Client: The target is a Uma2 family endonuclease from Streptomycetaceae, and the site lies along its N-terminal tail and the helix that follows.

The target sequence is: MTAEPVMEPAKAMDPVDLLIAFEEASDEPIRPQYIEGMVIVPPQPDDEHNDLGAELYFQLRSAGFRLAGFGNGYRYGPKGEETRALLIPDFYVRHRRPSDVDEAYRKAHKGWYPVDMLALAGEVTSSNHEVDSGPKYRAHAAAGVPVHVLIHRKGDKAYAFSDPVSHEGDPRYKTTSEVKLGNPLPLPSPYPALDTSAPLRG

The starting nanobody, numbered sequentially and not by an antibody scheme, is: QVQLQESGGGLVQPGGSLRLSCAASGFPVSRSLLSWVRQAPGEGREWVSSISGKTGRTYYADSVKGRFTIARDNVKNTLYLLMDSLKSDDTAVYYCARIDIKTGTTSWGQGTQVTVSS

Modelled complex:
Amino acid sequence: MTAEPVMEPAKAMDPVDLLIAFEEASDEPIRPQYIEGMVIVPPQPDDEHNDLGAELYFQLRSAGFRLAGFGNGYRYGPKGEETRALLIPDFYVRHRRPSDVDEAYRKAHKGWYPVDMLALAGEVTSSNHEVDSGPKYRAHAAAGVPVHVLIHRKGDKAYAFSDPVSHEGDPRYKTTSEVKLGNPLPLPSPYPALDTSAPLRG
Amino acid sequence: QVQLQESGGGLVQPGGSLRLSCAASGFPVSRSLLSWVRQAPGEGREWVSSISGKTGRTYYADSVKGRFTIARDNVKNTLYLLMDSLKSDDTAVYYCARIDIKTGTTSWGQGTQVTVSS
């Protein structure tokens, strides 16, 4: 498949409604995401992707981070303004359980929580690894998510990014830890180093 | 293989009505997300309306809500846009578009000109 969704209207359909339209039009259950003008329909994840995400989530839970989770979708963008991204991180740590205000926000945005709930956002690459290492990195940094973990399977690397800089037009993290996959990945306090060896099965 | 052909454009006075059609072939409209997008001279493209061919659920830009109606006919494999209460700001080339849900790729028609002028 060589065609791409390269055309983006200057005045586009609301991204929340666009993703609902994708879900409703699909013959299969899908959980699409939206970033930088693109609708992302994740490929069917393989066993390693799923196992790695679950393992890292368990390590965070085992270290006492009761607000570690997976499965929720988050809306990136200023409150009351345009949606910049709609992402479902493979694993995460939240600052808080949803408050009444958070649940009202979720209802108003048709199932998407506010991104300011995220303390850590984790991504494990799949066949869409360029989306994970570029657009998602920028989205997390622009939203001020304090820690971003990226497991780049094809690059054989694990990254921990921290200290987001929120200058418009140049979102980035000032601090990067990088290890070869299979080695402990240091994270900023109070998080434990993550053991990246468990998902390497052969 | 995928083909979209728009028709029904023309010259109309402010306050008038037009119905645009988009004949589709090479895919069933019933399994597609279908859209109308317009482009005025010298402007970027503007999304107008979308419909799920499967469920019939409709979506409208604020600029056309209450004035335009999108519809599809799964038997005729055709998409429609009924435009009422037309304004000069509605002058544009109107394109029919289909987004393939599995790949995210968009197919476009050639466009039909709508001109609202006294």

How do they meet?

Consultant: All the structures and binding effects here are computed, not measured. The binder's Leu33, Ile99 and Ile101 gather around target Phe22 on the helix, with binder Tyr59 nearby. Binder Arg31 and Lys54 form salt bridges with target Asp27, as binder Arg57 does with target Glu24. Framework residues Arg45 to Trp47 run alongside the target's tail from Pro9 to Met13.

Client: Each round is compared with the incumbent, the best design so far. What does Tyr59 to Asn in CDR2 do?

Consultant: It is predicted to diminish binding severely. The tyrosine rests against target Met13 and Ala21 and hydrogen-bonds to Glu24. The variant cannot be placed reliably on the target, but a small amide probably leaves that nonpolar surface uncovered. Tyr59 stays.

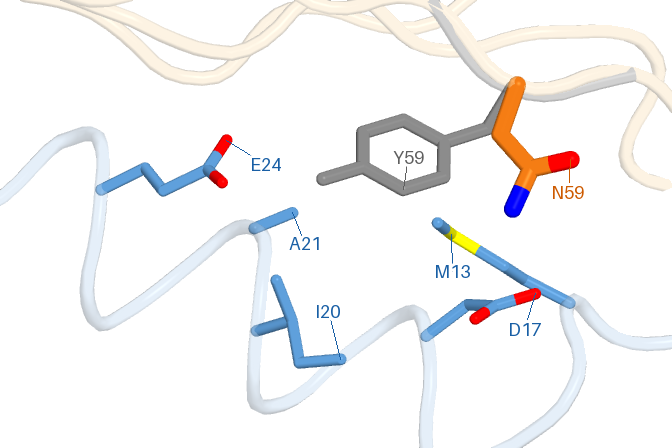
Tyr59 to Asn is overlaid on the earlier pose, with the old side chain gray, the new one orange, and target Met13, Ala21 and Glu24 among the residues in blue. Only one of the repeated predictions is pictured each time, with dashes for its possible hydrogen bonds; the text counts only contacts that most of the models share.

Client: And Tyr59 to Asp?

Consultant: This substitution is predicted to be damaging, so the start remains the incumbent. Again there is no dependable bound structure. Aspartate might sit poorly near target Asp17 and Glu24, but neutral asparagine also fails, so the missing ring is the likelier common cause.

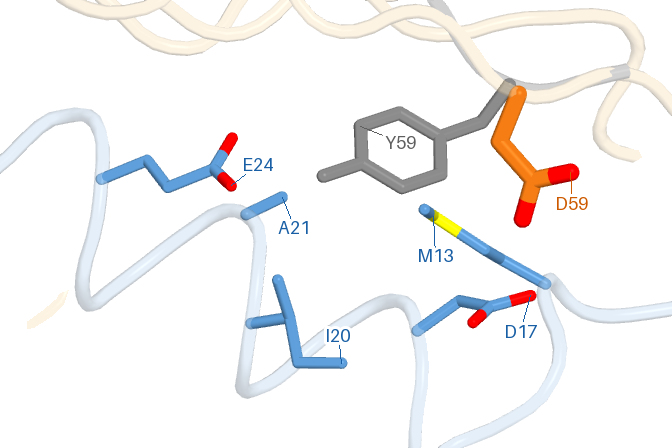
Tyr59 to Asp is overlaid on the earlier pose beside target Met13, Asp17, Ala21 and Glu24.

Client: What about Leu33 to Phe in CDR1?

Consultant: Predicted binding is greatly diminished, and Leu33 is kept. Leucine fits against target Ala21 and Phe22, whereas the variant's placement is uncertain. Both side chains are hydrophobic, which suggests that the rigid ring is too large for this spot.

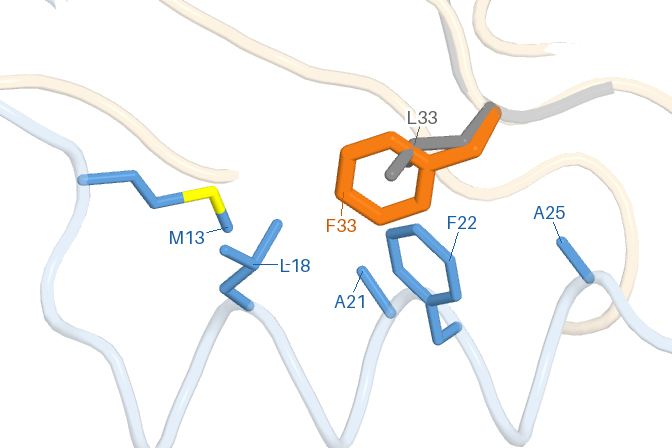
Leu33 to Phe is superimposed on the earlier pose with target Leu18, Ala21 and Phe22.

Client: How does Gly104 to Leu in CDR3 fare?

Consultant: It is predicted to boost binding, and this variant becomes the incumbent. Glycine has no lasting contact with the target, while leucine reaches Phe22 and Val41. It plausibly extends the hydrophobic cluster around Phe22, shielding more nonpolar surface from water.

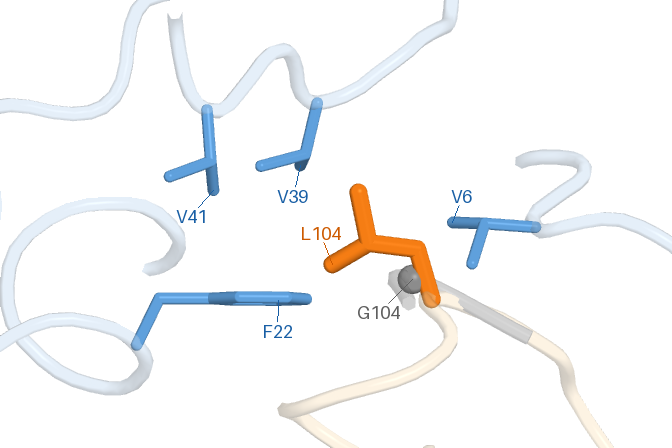
Gly104 to Leu is shown with target Val6, Phe22, Val39 and Val41.

Client: And Leu104 to Trp?

Consultant: That is predicted to be highly damaging, so leucine stays. The fit against target Phe22 and Val41 gives way to a complex with no trustworthy arrangement. The broad indole probably needs more room than this patch offers.

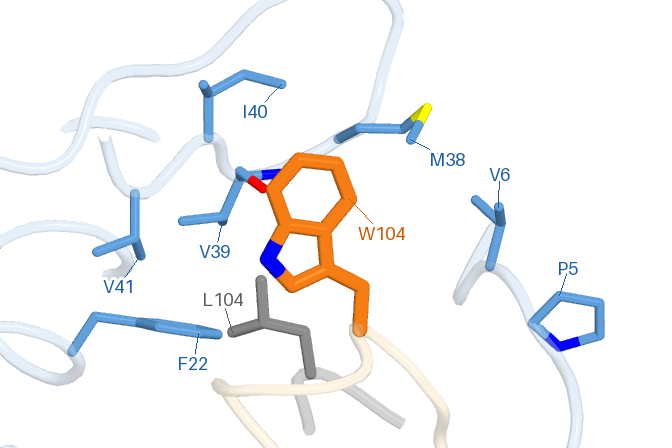
Leu104 to Trp appears among target Val6, Phe22, Val39 and Val41.

Client: What happens with Tyr59 to Trp?

Consultant: The substitution is predicted to be advantageous and is carried forward. In the incumbent, tyrosine lies against target Met13, Asp17 and Ala21 and hydrogen-bonds to Glu24. Tryptophan keeps the packing but gives up the hydrogen bond. Taken with the asparagine and aspartate results, this suggests that a broad aromatic face matters more here than a polar group.

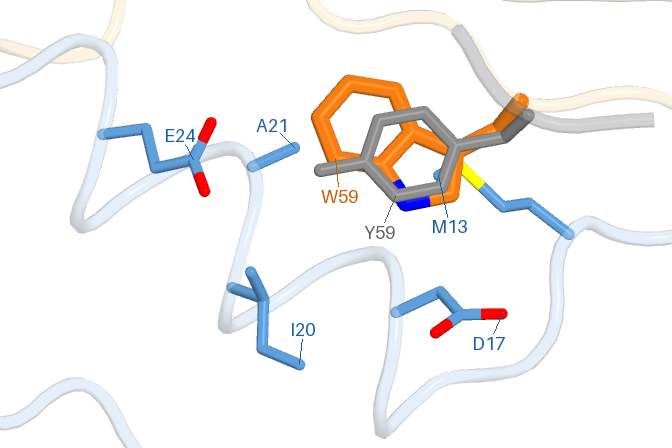
Tyr59 to Trp is drawn with target Met13, Asp17, Ile20, Ala21 and Glu24.

Client: What of Ser52 to Val, also in CDR2?

Consultant: A boost in binding is predicted, and Val52 joins the incumbent. Serine makes no consistent contact, but valine sits against Ala21, Glu24 and Ala25 on the target helix. A compact nonpolar side chain seems well matched to the shallow surface the alanines leave. Binder Lys54 also gains a hydrogen bond to the backbone of target Glu24, and binder Arg57 is no longer near the like charge of target Lys110. Either change may contribute.

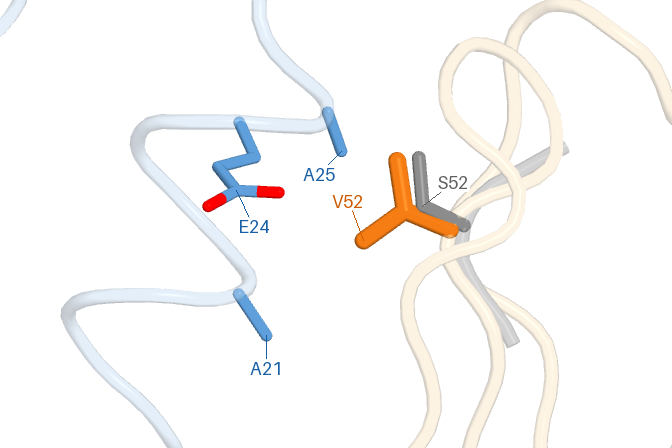
Ser52 to Val is shown beside target Ala21, Glu24 and Ala25.

Client: How about Val29 to Ile in CDR1?

Consultant: It is predicted to be tolerated without benefit, so Val29 stays. Neither side chain engages the target steadily, which may be why the extra carbon matters little. Backbone hydrogen bonds from binder Arg45 to target Lys11 and from binder Thr106 to target Glu4 drop out at no evident cost.

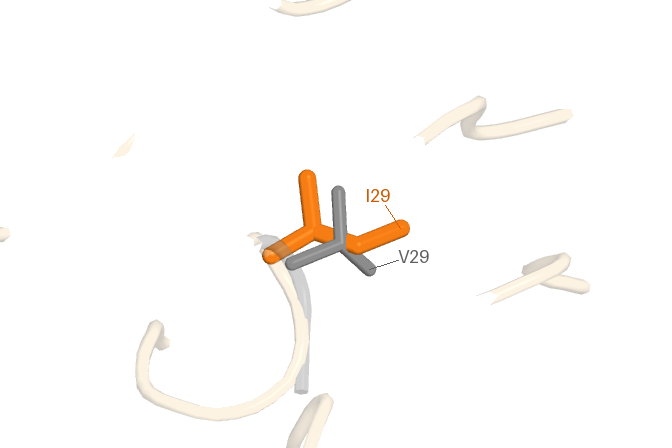
Val29 to Ile is shown with no target residue near enough to draw.

Client: And Lys54 to His in CDR2?

Consultant: Predicted binding is essentially unchanged, and the incumbent stands. Lysine hydrogen-bonds to the target backbone at Glu24 and Ser26, while histidine keeps the Glu24 bond and leans on Ala25. Binder Arg45 loses its backbone bond to target Lys11, and binder Val52 its contact with target Ala21. The gains and losses may be small or may cancel.

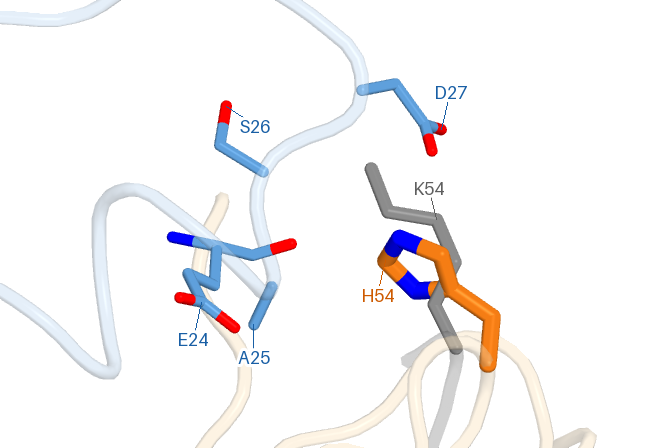
Lys54 to His appears with target Glu24, Ala25, Ser26 and Asp27.

Client: What does Arg31 to Val in CDR1 do?

Consultant: The prediction is neutral, so Arg31 is retained. Valine gives up the salt bridge to target Asp27 and finds no regular partner. The binder shifts, and its Arg45 and Thr106 lose their backbone bonds to target Lys11 and Glu4. The salt bridge seems to contribute little, as is common where water competes for the charges.

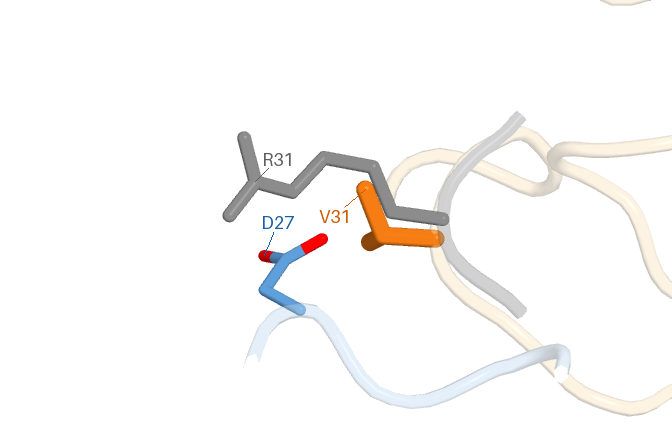
Arg31 to Val is drawn with target Asp27.

Client: What is the result for Lys54 to Phe?

Consultant: It is predicted to be tolerated but does not displace the incumbent. Phenylalanine cannot make lysine's hydrogen bonds to target Glu24 and Ser26, and it holds no stable contact. The binder repositions, bringing its Val37 and Trp47 against target Met7 and its Glu43 into a salt bridge with target Lys11. Meanwhile the backbone bonds of Arg45 to target Lys11 and Thr106 to target Glu4 disappear, as does the contact of binder Val52 with target Ala21. The new framework contacts may offset those losses.

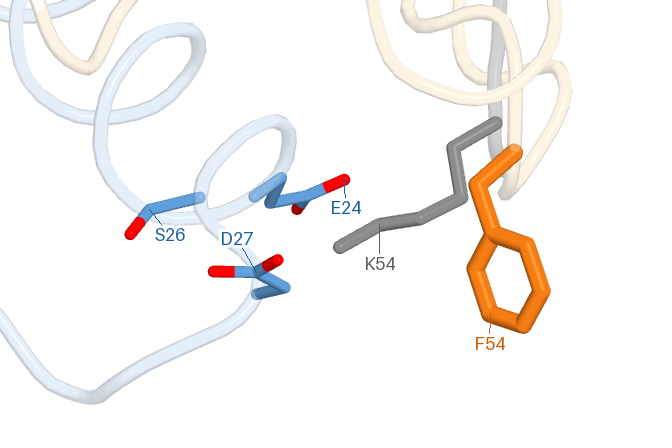
Lys54 to Phe is shown with target Glu24, Ser26 and Asp27.

Client: And Arg57 to Lys in CDR2?

Consultant: No real change in binding is predicted, and Arg57 stays. Arginine forms a salt bridge with target Glu24, whereas lysine only rests against it. Binder Thr55 also loses its hydrogen bond to that glutamate. As in the tryptophan round at position 59, polar bonds to the Glu24 side chain look dispensable.

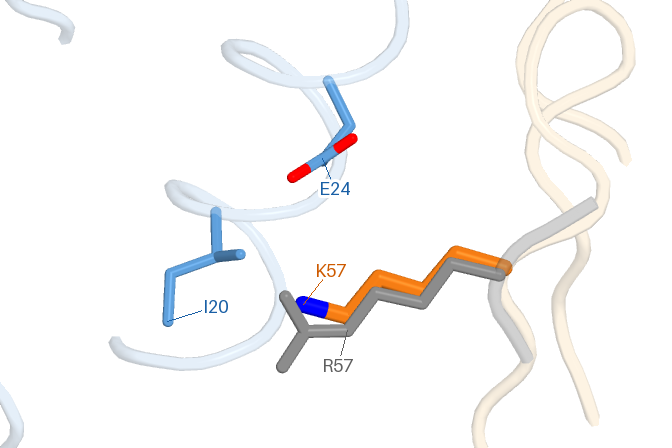
Arg57 to Lys appears beside target Ile20 and Glu24.

Client: How does Thr106 to Gly in CDR3 come out?

Consultant: This substitution is predicted to be tolerated, with no gain to carry forward. Both residues form the same backbone hydrogen bond with target Glu4. That bond needs no side chain, which probably explains why glycine serves about as well.

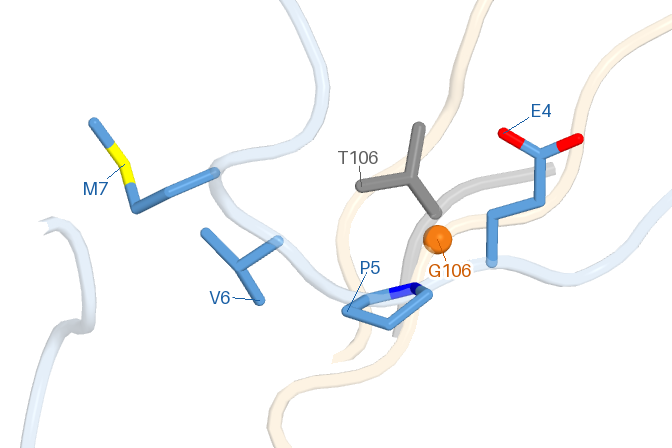
Thr106 to Gly is drawn with target Glu4, Pro5, Val6 and Met7.

Client: What about Leu104 to Gly, restoring the starting residue?

Consultant: Binding is predicted to stay about level, and the incumbent keeps Leu104. Glycine loses the packing against target Phe22 and Val41, along with a backbone hydrogen bond to Val6. The contacts do not explain why this costs so little when leucine helps in the earlier round. Trp59 and Val52 may now make the interface less reliant on it, but that is an inference.

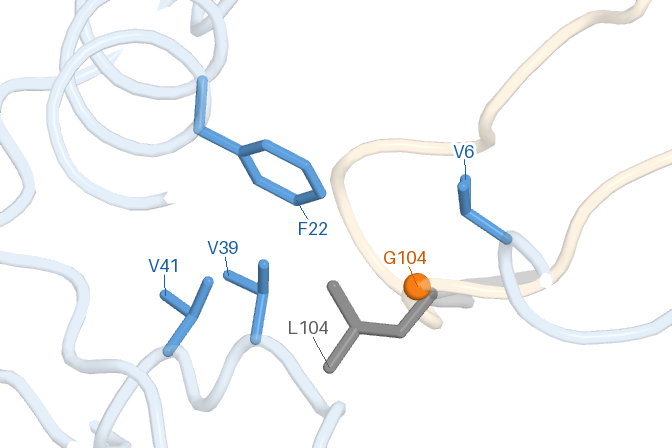
Leu104 to Gly is shown among target Val6, Phe22, Val39 and Val41.

Client: And Arg31 to Asn?

Consultant: The predicted effect is negligible, so nothing changes in the incumbent. The shorter, neutral asparagine drops the salt bridge to target Asp27 without replacing it. Elsewhere, binder Leu104 gains contact with target Thr2, and binder Thr106 loses its backbone bond to target Glu4. Like valine, it suggests that position 31 needs no charge.

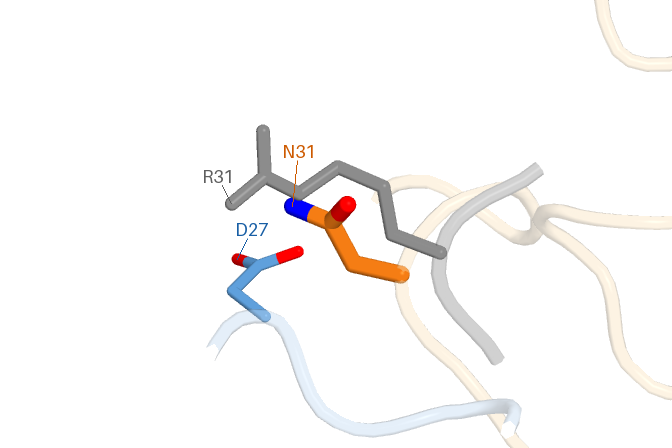
Arg31 to Asn appears with target Asp27.

Client: What does Arg31 to Lys give?

Consultant: It is predicted to be tolerated, no better or worse, and Arg31 remains. Lysine keeps the positive charge but does not sustain the pairing with target Asp27. Nonpolar, polar and charged replacements thus all behave alike, pointing to a peripheral role for this position.

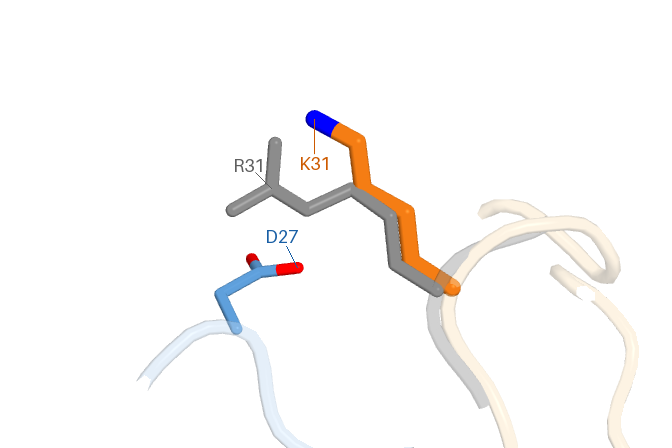
Arg31 to Lys is shown with target Asp27.

Client: How about Thr105 to Lys in CDR3?

Consultant: Predicted binding holds steady, and the substitution is not adopted. Threonine lies against target Glu4. Lysine makes no persistent contact despite its complementary charge, and binder Thr106 loses its backbone bond to that residue. The tail may be too mobile here to reward a charge pair.

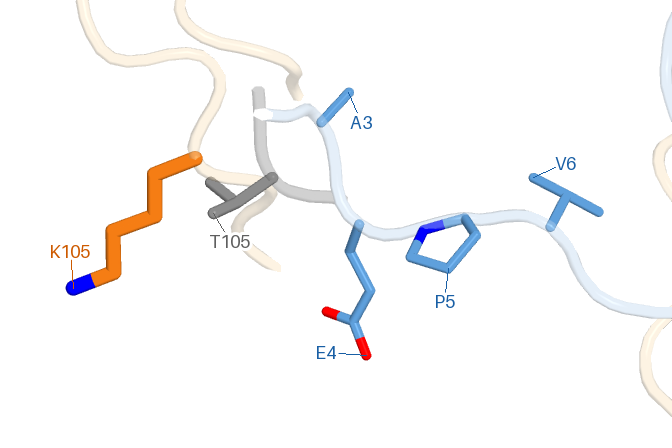
Thr105 to Lys is drawn with target Ala3, Glu4, Pro5 and Val6.

Client: Which variant ranks highest overall?

Consultant: The one combining Ser52 to Val, Tyr59 to Trp and Gly104 to Leu. It is predicted to bind far better than the start, and its interface is modelled with confidence.

Its sequence is: QVQLQESGGGLVQPGGSLRLSCAASGFPVSRSLLSWVRQAPGEGREWVSSIVGKTGRTWYADSVKGRFTIARDNVKNTLYLLMDSLKSDDTAVYYCARIDIKTLTTSWGQGTQVTVSS

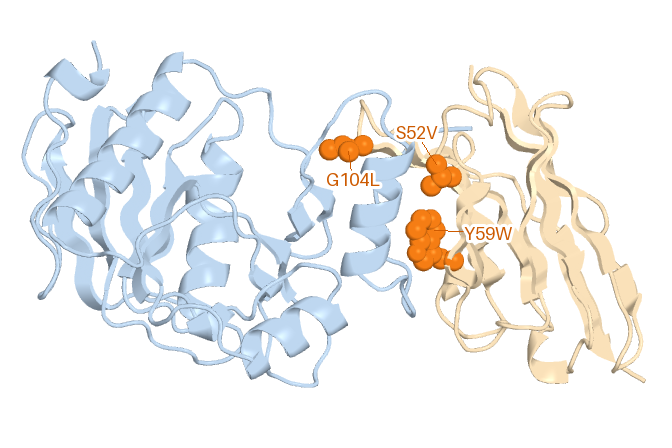
The whole final complex shows the target in pale blue and the binder in pale orange, with side chains that differ from the start as orange spheres.

Client: So what does this target want from a binder?

Consultant: The predictions favor well-fitted hydrophobic coverage of the target helix and the surface beside it. Binder position 59 does best with a large aromatic, with tryptophan spanning target Met13, Asp17, Ile20 and Ala21. Position 52 suits a compact nonpolar residue facing target Ala21 and Ala25. Around target Phe22 sit the binder's aliphatic Leu33, Leu104, Ile99 and Ile101, although the isoleucines are untested and the benefit of Leu104 depends on the rest of the design.

Along the target's tail, binder Arg45, Trp47, Leu104 and Thr106 supply backbone hydrogen bonds, some of which come and go without predicted cost. The substitutions tried at binder positions 29, 31, 54, 57, 105 and 106 make little difference, so adjusting the surrounding charges looks unpromising. What the predictions advise against is a small polar residue at 59, or a bulky aromatic in place of leucine at 33 or 104.